Designing a minibinder for a bacterial CPCC domain

The site on this bacterial cysteine-rich CPCC domain-containing protein mixes acidic side chains with aromatic and aliphatic ones and a glycine-containing loop. A binder must cover the nonpolar groups without stranding the carboxylates and backbone polar groups beside them.

Target sequence: MLVSSILNSEVMMVRYTCPCCGYQTLEEEPPGTYDICRICFWENDGVQFDDPDYEGGANTVSLRQAQQNYIQFGASERLFCDDVRKPNKHDRKDPDWRPFSSKLT

Starting binder, 89 residues: DKIREAAKIIAERMLEFVEKNPNLLLRIKEYPDLIPLSPPDRKGYPPLGVIETPNKVVIRVPKGFDKDLVKFAESIVKKYGLKYILQIQ

Folding the sequences together gives this model.
């Protein structure tokens, strides 16, 4: 009984996955919310969410490029490297999230 | 802090412009953290707003927008000695 109540509370407080870095930082479910992930500074644009190669939306770079940027230097774009924060032990990464493959194949 | 003050001044000027164009007020409710001035050319992003980050101000304006508003926004960030990004959408 008590354990069930605790689990229900945790589900009600779930944050949504940032499509760029995979951490659950967003307050509203993608697409098209314009939430900015504080870990990587990706702005959640619904067009770029639906088309990972679309450039020039809310983010200058595409989602695919932003994912590679995060891997390489810790931010969606270089201009935000001094604004991002590193994930800590209280941040939850979505176990089902995976980055898109690069187009270098 | 200076980033917050500059962002407020710029946002207030942008709100004054939006108030003179009632069509833009209908879009504000979709983007509570940003102030969209126009119906976007495409659904999904606000073409006008100011974003404060921990270290800079981001000024977002549509292409061909009011040059005096852009000059005003740039003058504010420069007066405060702030880093900024001008995003022309």
């Amino acid at each position: 009984m008590l354990v069930s109540s605790i689990l229900n509370s945790e589900v009600m407080m779930v944050r949504y996955t940032c499509p760029c870095c995979g951490y659950q930082t967003l307050e509203e479910e993608p697409p098209g919310t314009y939430d900015i992930c504080r870990i990587c500074f990706w702005e959640n644009d619904g067009v770029q969410f639906d088309d990972p190669d679309y450039e020039g939306g809310a983010n200058t770079v595409s989602l695919r490029q932003a994912q590679q940027n995060y891997i390489q230097f810790g931010a969606s774009e270089r201009l935000f490297c001094d604004d991002v924060r590193k994930p800590n032990k209280h941040d939850r990464k979505d176990p089902d999230w995976r980055p898109f493959s690069s187009k270098l194949t | 802090d200076k980033i917050r003050e500059a962002a407020k001044i710029i946002a207030e000027r942008m709100l004054e412009f939006v108030e003179k164009n009632p069509n833009l007020l209908l879009r504000i409710k979709e983007y509570p953290d940003l102030i969209p001035l126009s119906p976007p050319d495409r659904k999904g992003y606000p073409p006008l707003g100011v974003i404060e980050t921990p270290n800079k101000v981001v000024i977002r304006v549509p292409k061909g927008f009011d040059k005096d508003l852009v000059k005003f926004a740039e003058s504010i960030v420069k007066k405060y000695g702030l880093k900024y990004i001008l995003q022309i959408q």

All structures and binding effects described here come from prediction, and none from laboratory measurement. Each round mutates the parent, the best binder so far.

Round 1. Arg42→Gln and Pro54→Val are evaluated together, and the result is a weaker predicted binder than the parent. In the parent's loops, Arg42 hydrogen-bonds to the backbone of target Gly56, while Pro54 rests against target Phe41 and Asp83. The variant cannot be placed reliably; shorter reach or a less rigid loop could be responsible.

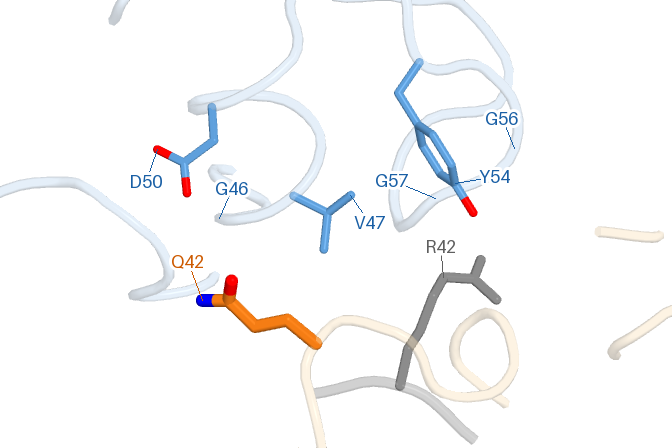
Arg42→Gln near target Val47, Tyr54 and Gly56, with the old side chain gray, the new one orange and target residues blue. In every panel, a dashed line is a polar contact in that particular model; the text goes by what most predictions agree on, which may be fewer bonds.

Round 2. Given Tyr31→Leu and Pro54→His, the binder will likely bind much worse. Its Tyr31, in the first strand, only grazes target Tyr34, whereas histidine puts a polar ring where Pro54 meets target Phe41. No dependable complex emerges, and the two effects cannot be separated.

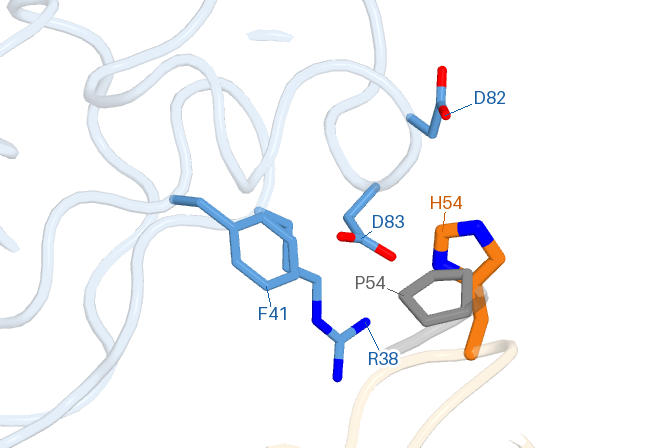
Pro54→His with target Phe41, Asp82 and Asp83.

Round 3. With Tyr31→Phe and Asn55→Val, predicted affinity falls. The binder's loop residue Asn55 hydrogen-bonds to target Asp83 and the backbone of target Asp82. Valine's side chain can do neither, which plausibly matters more than the hydroxyl lost at 31, although the variant's orientation is uncertain.

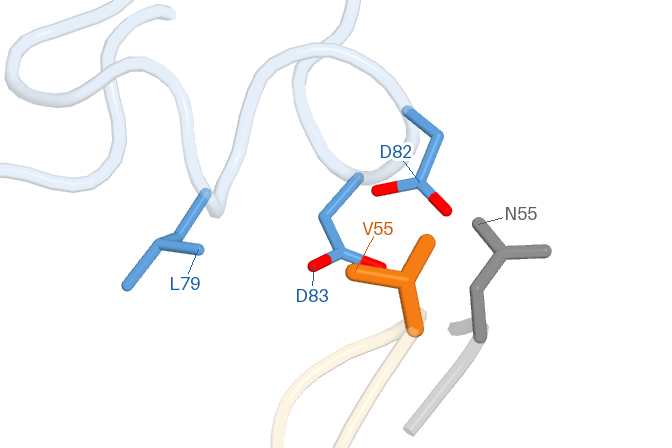
Asn55→Val, overlaid on the parent's pose, with target Leu79, Asp82 and Asp83.

Round 4. Lys43→Gln and Arg60→Met yield a far looser binder in the model. The binder's Lys43 merely brushes target Val47, but its Arg60, in the fourth strand, forms a salt bridge with target Glu43. No convincing pose remains, perhaps because two positive charges are withdrawn from an acidic surface.

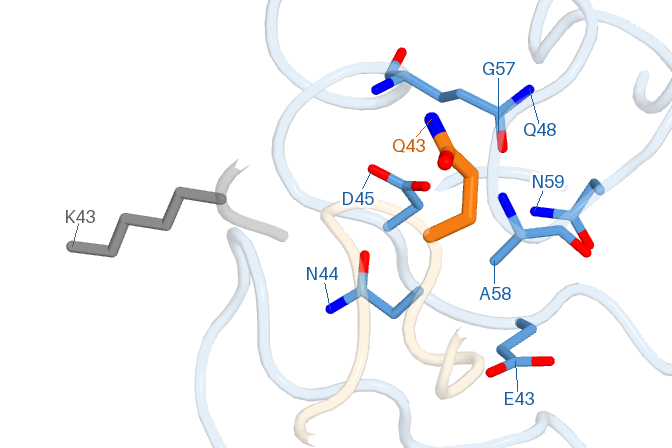
Lys43→Gln, overlaid on the parent's pose, with target Asp45, Gln48 and Asn59.

Round 5. If the binder receives Tyr31→Lys, Pro36→Trp, Pro62→Lys and Lys78→Arg, it is expected to bind better. The pose shifts: Lys31 now skims target Arg38, and Trp36, in the second strand, lies against target Tyr34 where proline had no lasting contact. Binder Lys62 and Arg78 make no stable contacts. Binder Lys29 gains salt bridges to target Glu28 and Asp35, while packing on target Phe41 and Leu79 is reduced. No single mutation can claim the gain, and all four pass into the new parent.

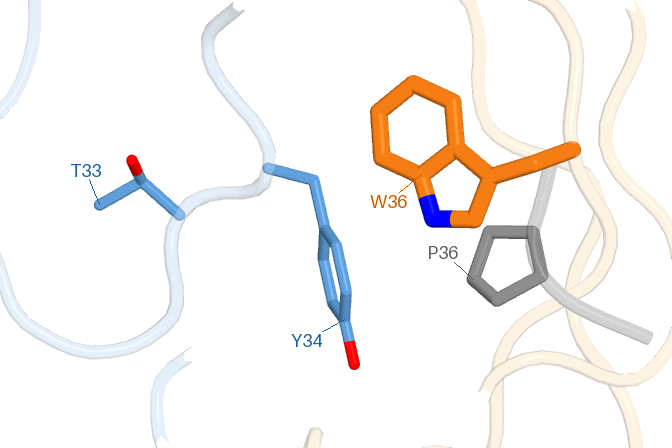
Pro36→Trp with target Thr33 and Tyr34, the old binder overlaid on the new pose.

Round 6. With Pro40→Tyr and Glu52→Trp, computed affinity rises. Neither strand position touches the target consistently, before or after, so the effect appears indirect. Binder Lys31 takes over the salt bridge to target Asp35 from Lys29, and these lysines gain hydrogen bonds to the backbone of target Ile36 and Thr33, respectively. Both mutations are kept.

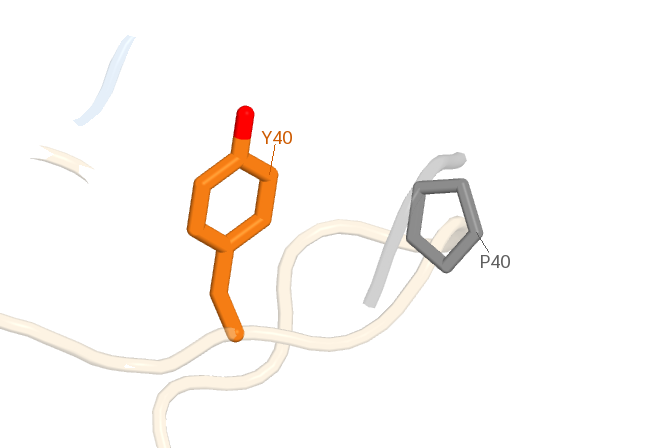
Pro40→Tyr, the old binder overlaid on the new pose, with no target residue near enough to draw.

Round 7. Leu34→Ala, Pro54→Ile, Lys62→His and Gln87→Glu produce a much weaker predicted binder. In the parent, Leu34 covers target Ile36 and Phe41, Pro54 touches target Asp83, Lys62 now hydrogen-bonds to the backbone of target Gly56, and Gln87 to target Thr60. The variant lacks a trustworthy pose. Lost nonpolar bulk and a new carboxylate near target Glu77 are both possible causes.

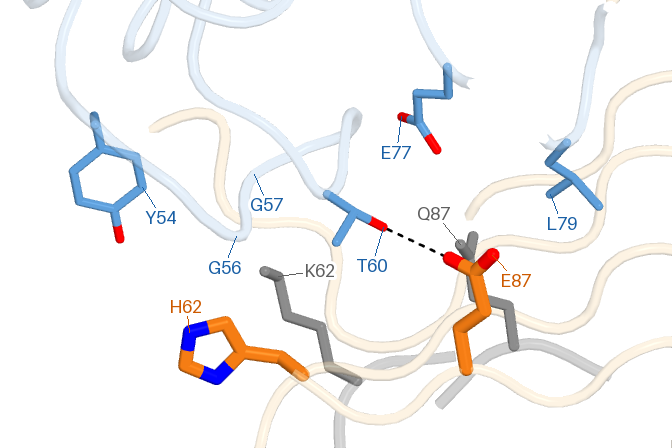
Gln87→Glu and Lys62→His with target Gly56, Thr60 and Glu77.

Round 8. Given Lys56→Tyr alone, the binder will likely bind far worse. From the fourth strand, Lys56 pairs with target Asp82 and Asp83, packs against target Leu79 and hydrogen-bonds to its backbone. A neutral ring cannot replace that flexible cation, which probably explains why the model finds no secure docking.

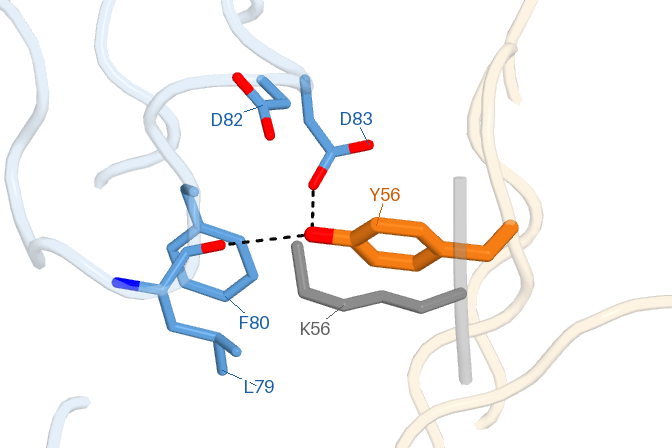
Lys56→Tyr with target Leu79, Asp82 and Asp83.

Round 9. With Trp36→Gly, predicted affinity stays about where it was. The indole's packing on target Ile36 disappears, as do the hydrogen bonds from binder Lys29 and Lys31 to the target backbone. These losses do not explain the unchanged outcome, but tryptophan seems dispensable in this parent, which is retained.

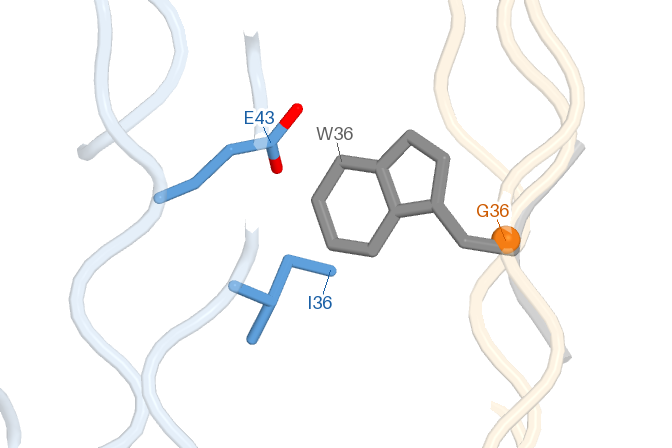
Trp36→Gly with target Ile36 and Glu43.

Round 10. Lys29→Glu gives a far looser binder in the prediction. In the first strand, Lys29 forms a salt bridge with target Glu28 and a hydrogen bond to the backbone of target Thr33. Glutamate loses both and sits close to target Glu27, so repulsion presumably replaces attraction.

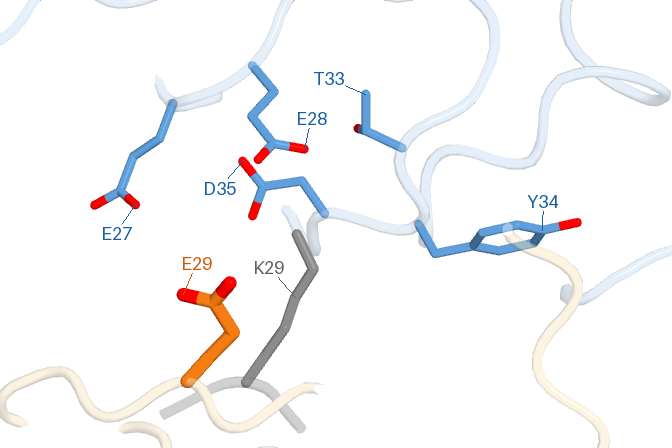
Lys29→Glu with target Glu27, Glu28 and Thr33.

Round 11. If the binder carries Arg60→Trp, it is expected to bind much worse. Its Arg60 now engages four target residues: Glu77 by a salt bridge, Thr60 and the Ala58 backbone by hydrogen bonds, and Phe80 by packing. As with methionine in round 4, no reliable pose survives, suggesting that neutral bulk cannot stand in for the guanidinium group.

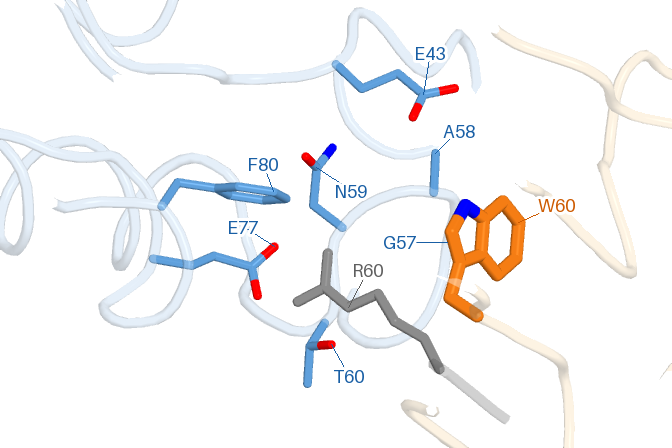
Arg60→Trp with target Ala58, Thr60, Glu77 and Phe80.

Round 12. With Lys31→Leu and Tyr45→Ile, modelled affinity falls. Leucine still packs against target Arg38 but gives up lysine's bonds to target Asp35 and the target Ile36 backbone. In a binder loop, isoleucine loses tyrosine's contact with target Val47. Binder Lys29 also loses its polar contacts, and either mutation could contribute.

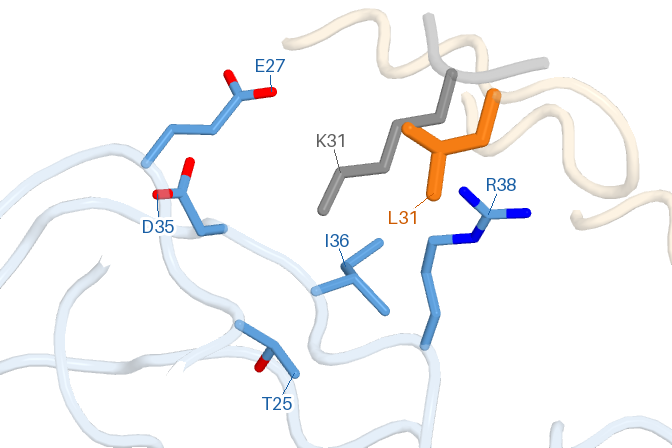
Lys31→Leu with target Asp35, Ile36 and Arg38.

Round 13. Pro47→Gly makes a tighter predicted binder than the parent. Neither residue has a persistent target contact, but glycine may let the loop settle differently. Binder Arg27 gains a salt bridge to target Glu28, and binder Tyr40 and Tyr45 gain packing on target Tyr34 and Ala58, respectively, although binder Pro46 loses packing on target Tyr34. The glycine is carried forward.

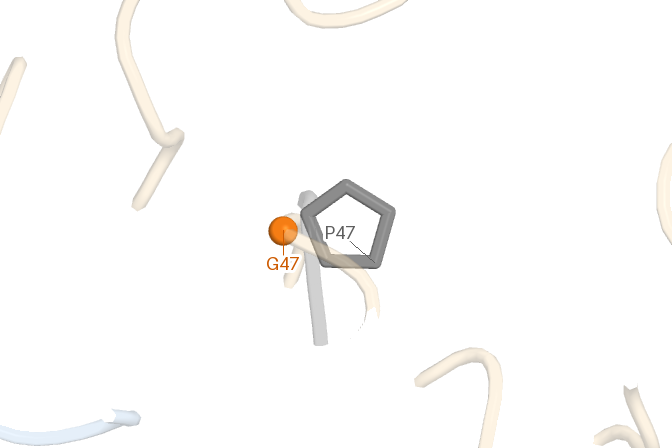
Pro47→Gly, with no target residue near enough to draw.

Round 14. Given the reversion Tyr40→Pro, the binder will likely bind far worse. Its Tyr40 now packs on target Tyr34 and hydrogen-bonds to the backbone of target Gly32. Proline does neither, and binder Arg27 and Lys31 lose polar contacts too, suggesting that tyrosine helps organize this side of the interface.

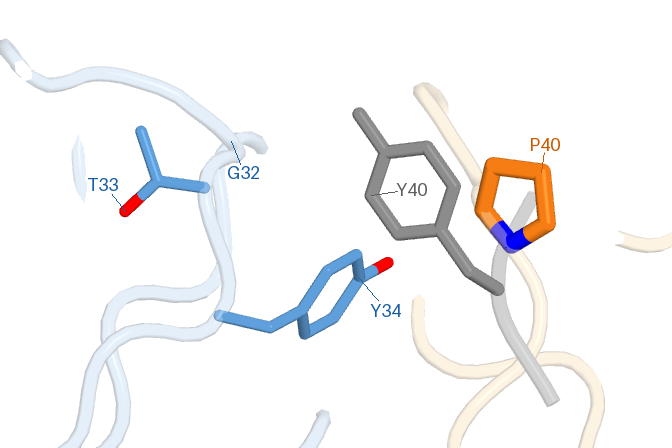
Tyr40→Pro with target Gly32, Thr33 and Tyr34.

Round 15. With Lys71→Glu, computed affinity drops. This position in the binder's second helix has no regular target contact in either form. Binder Trp36 and Tyr40 lose contacts with target Tyr34 while binder Pro46 regains one, but nothing at the mutated site explains why. Long-range repulsion from the acidic target is one possibility.

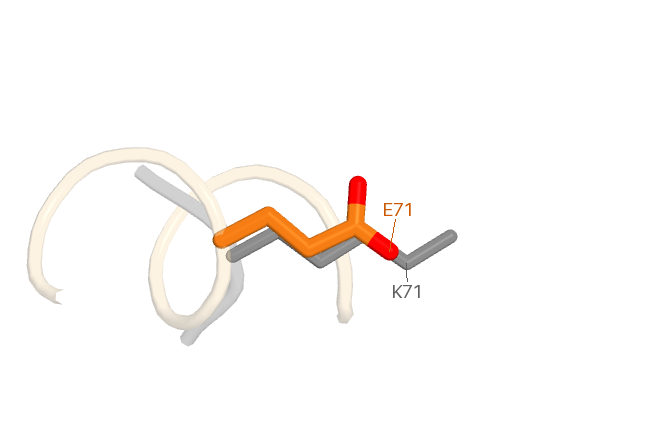
Lys71→Glu, with no target residue near enough to draw.

Round 16. Pro46→Ala results in a tighter binder in the model. The loop proline only grazes target Tyr34, and alanine makes no lasting contact. Binder Arg27 and Lys29 now pack on that ring in place of Tyr40; Arg27 loses its polar contacts, while Lys29 regains its bond to the backbone of target Thr33. Loop relaxation may permit this exchange, and the alanine is kept.

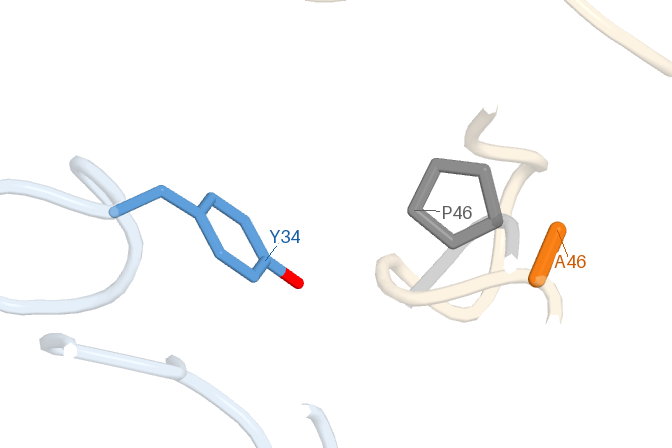
Pro46→Ala with target Tyr34.

The round 16 design is the best overall, with a confidently modelled interface and far better predicted binding than the start. It carries Tyr31→Lys, Pro36→Trp, Pro40→Tyr, Pro46→Ala, Pro47→Gly, Glu52→Trp, Pro62→Lys and Lys78→Arg.

Final binder: DKIREAAKIIAERMLEFVEKNPNLLLRIKEKPDLIWLSPYDRKGYAGLGVIWTPNKVVIRVKKGFDKDLVKFAESIVRKYGLKYILQIQ

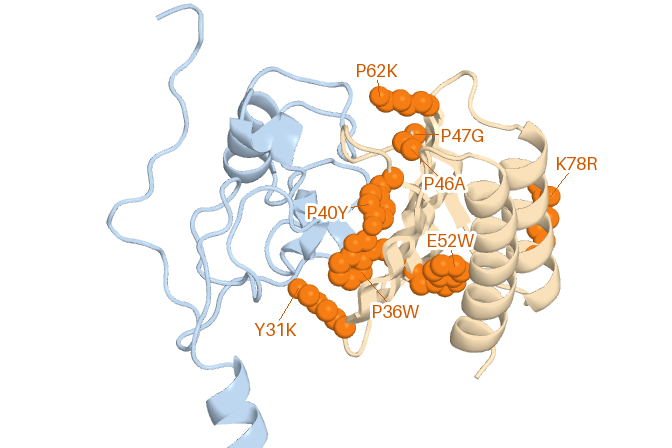
The final complex, with the target pale blue, the binder pale orange and side chains that differ from the start as orange spheres.

The predictions favor long, positive side chains facing this target's carboxylates. Single mutations support binder Lys29 at target Glu28, Lys56 at target Asp82 and Asp83, and Arg60 at target Glu43 and Glu77. Binder Lys31, paired with target Asp35, fits the pattern but is never tested alone.

Between these anchors, the models favor nonpolar cover of target Ile36 and Phe41 by binder Leu34, and hydrogen bonding from binder Asn55, Lys62 and Gln87, though this evidence comes from combined mutations. They also favor tyrosine over proline at binder position 40, and small residues in place of the loop prolines at 46 and 47. They disfavor aromatic replacements for binder Lys56 or Arg60, and glutamate at binder position 29 or even at the noncontacting 71. Every variant replacing binder Pro54 also has weaker predicted binding, though always alongside other changes.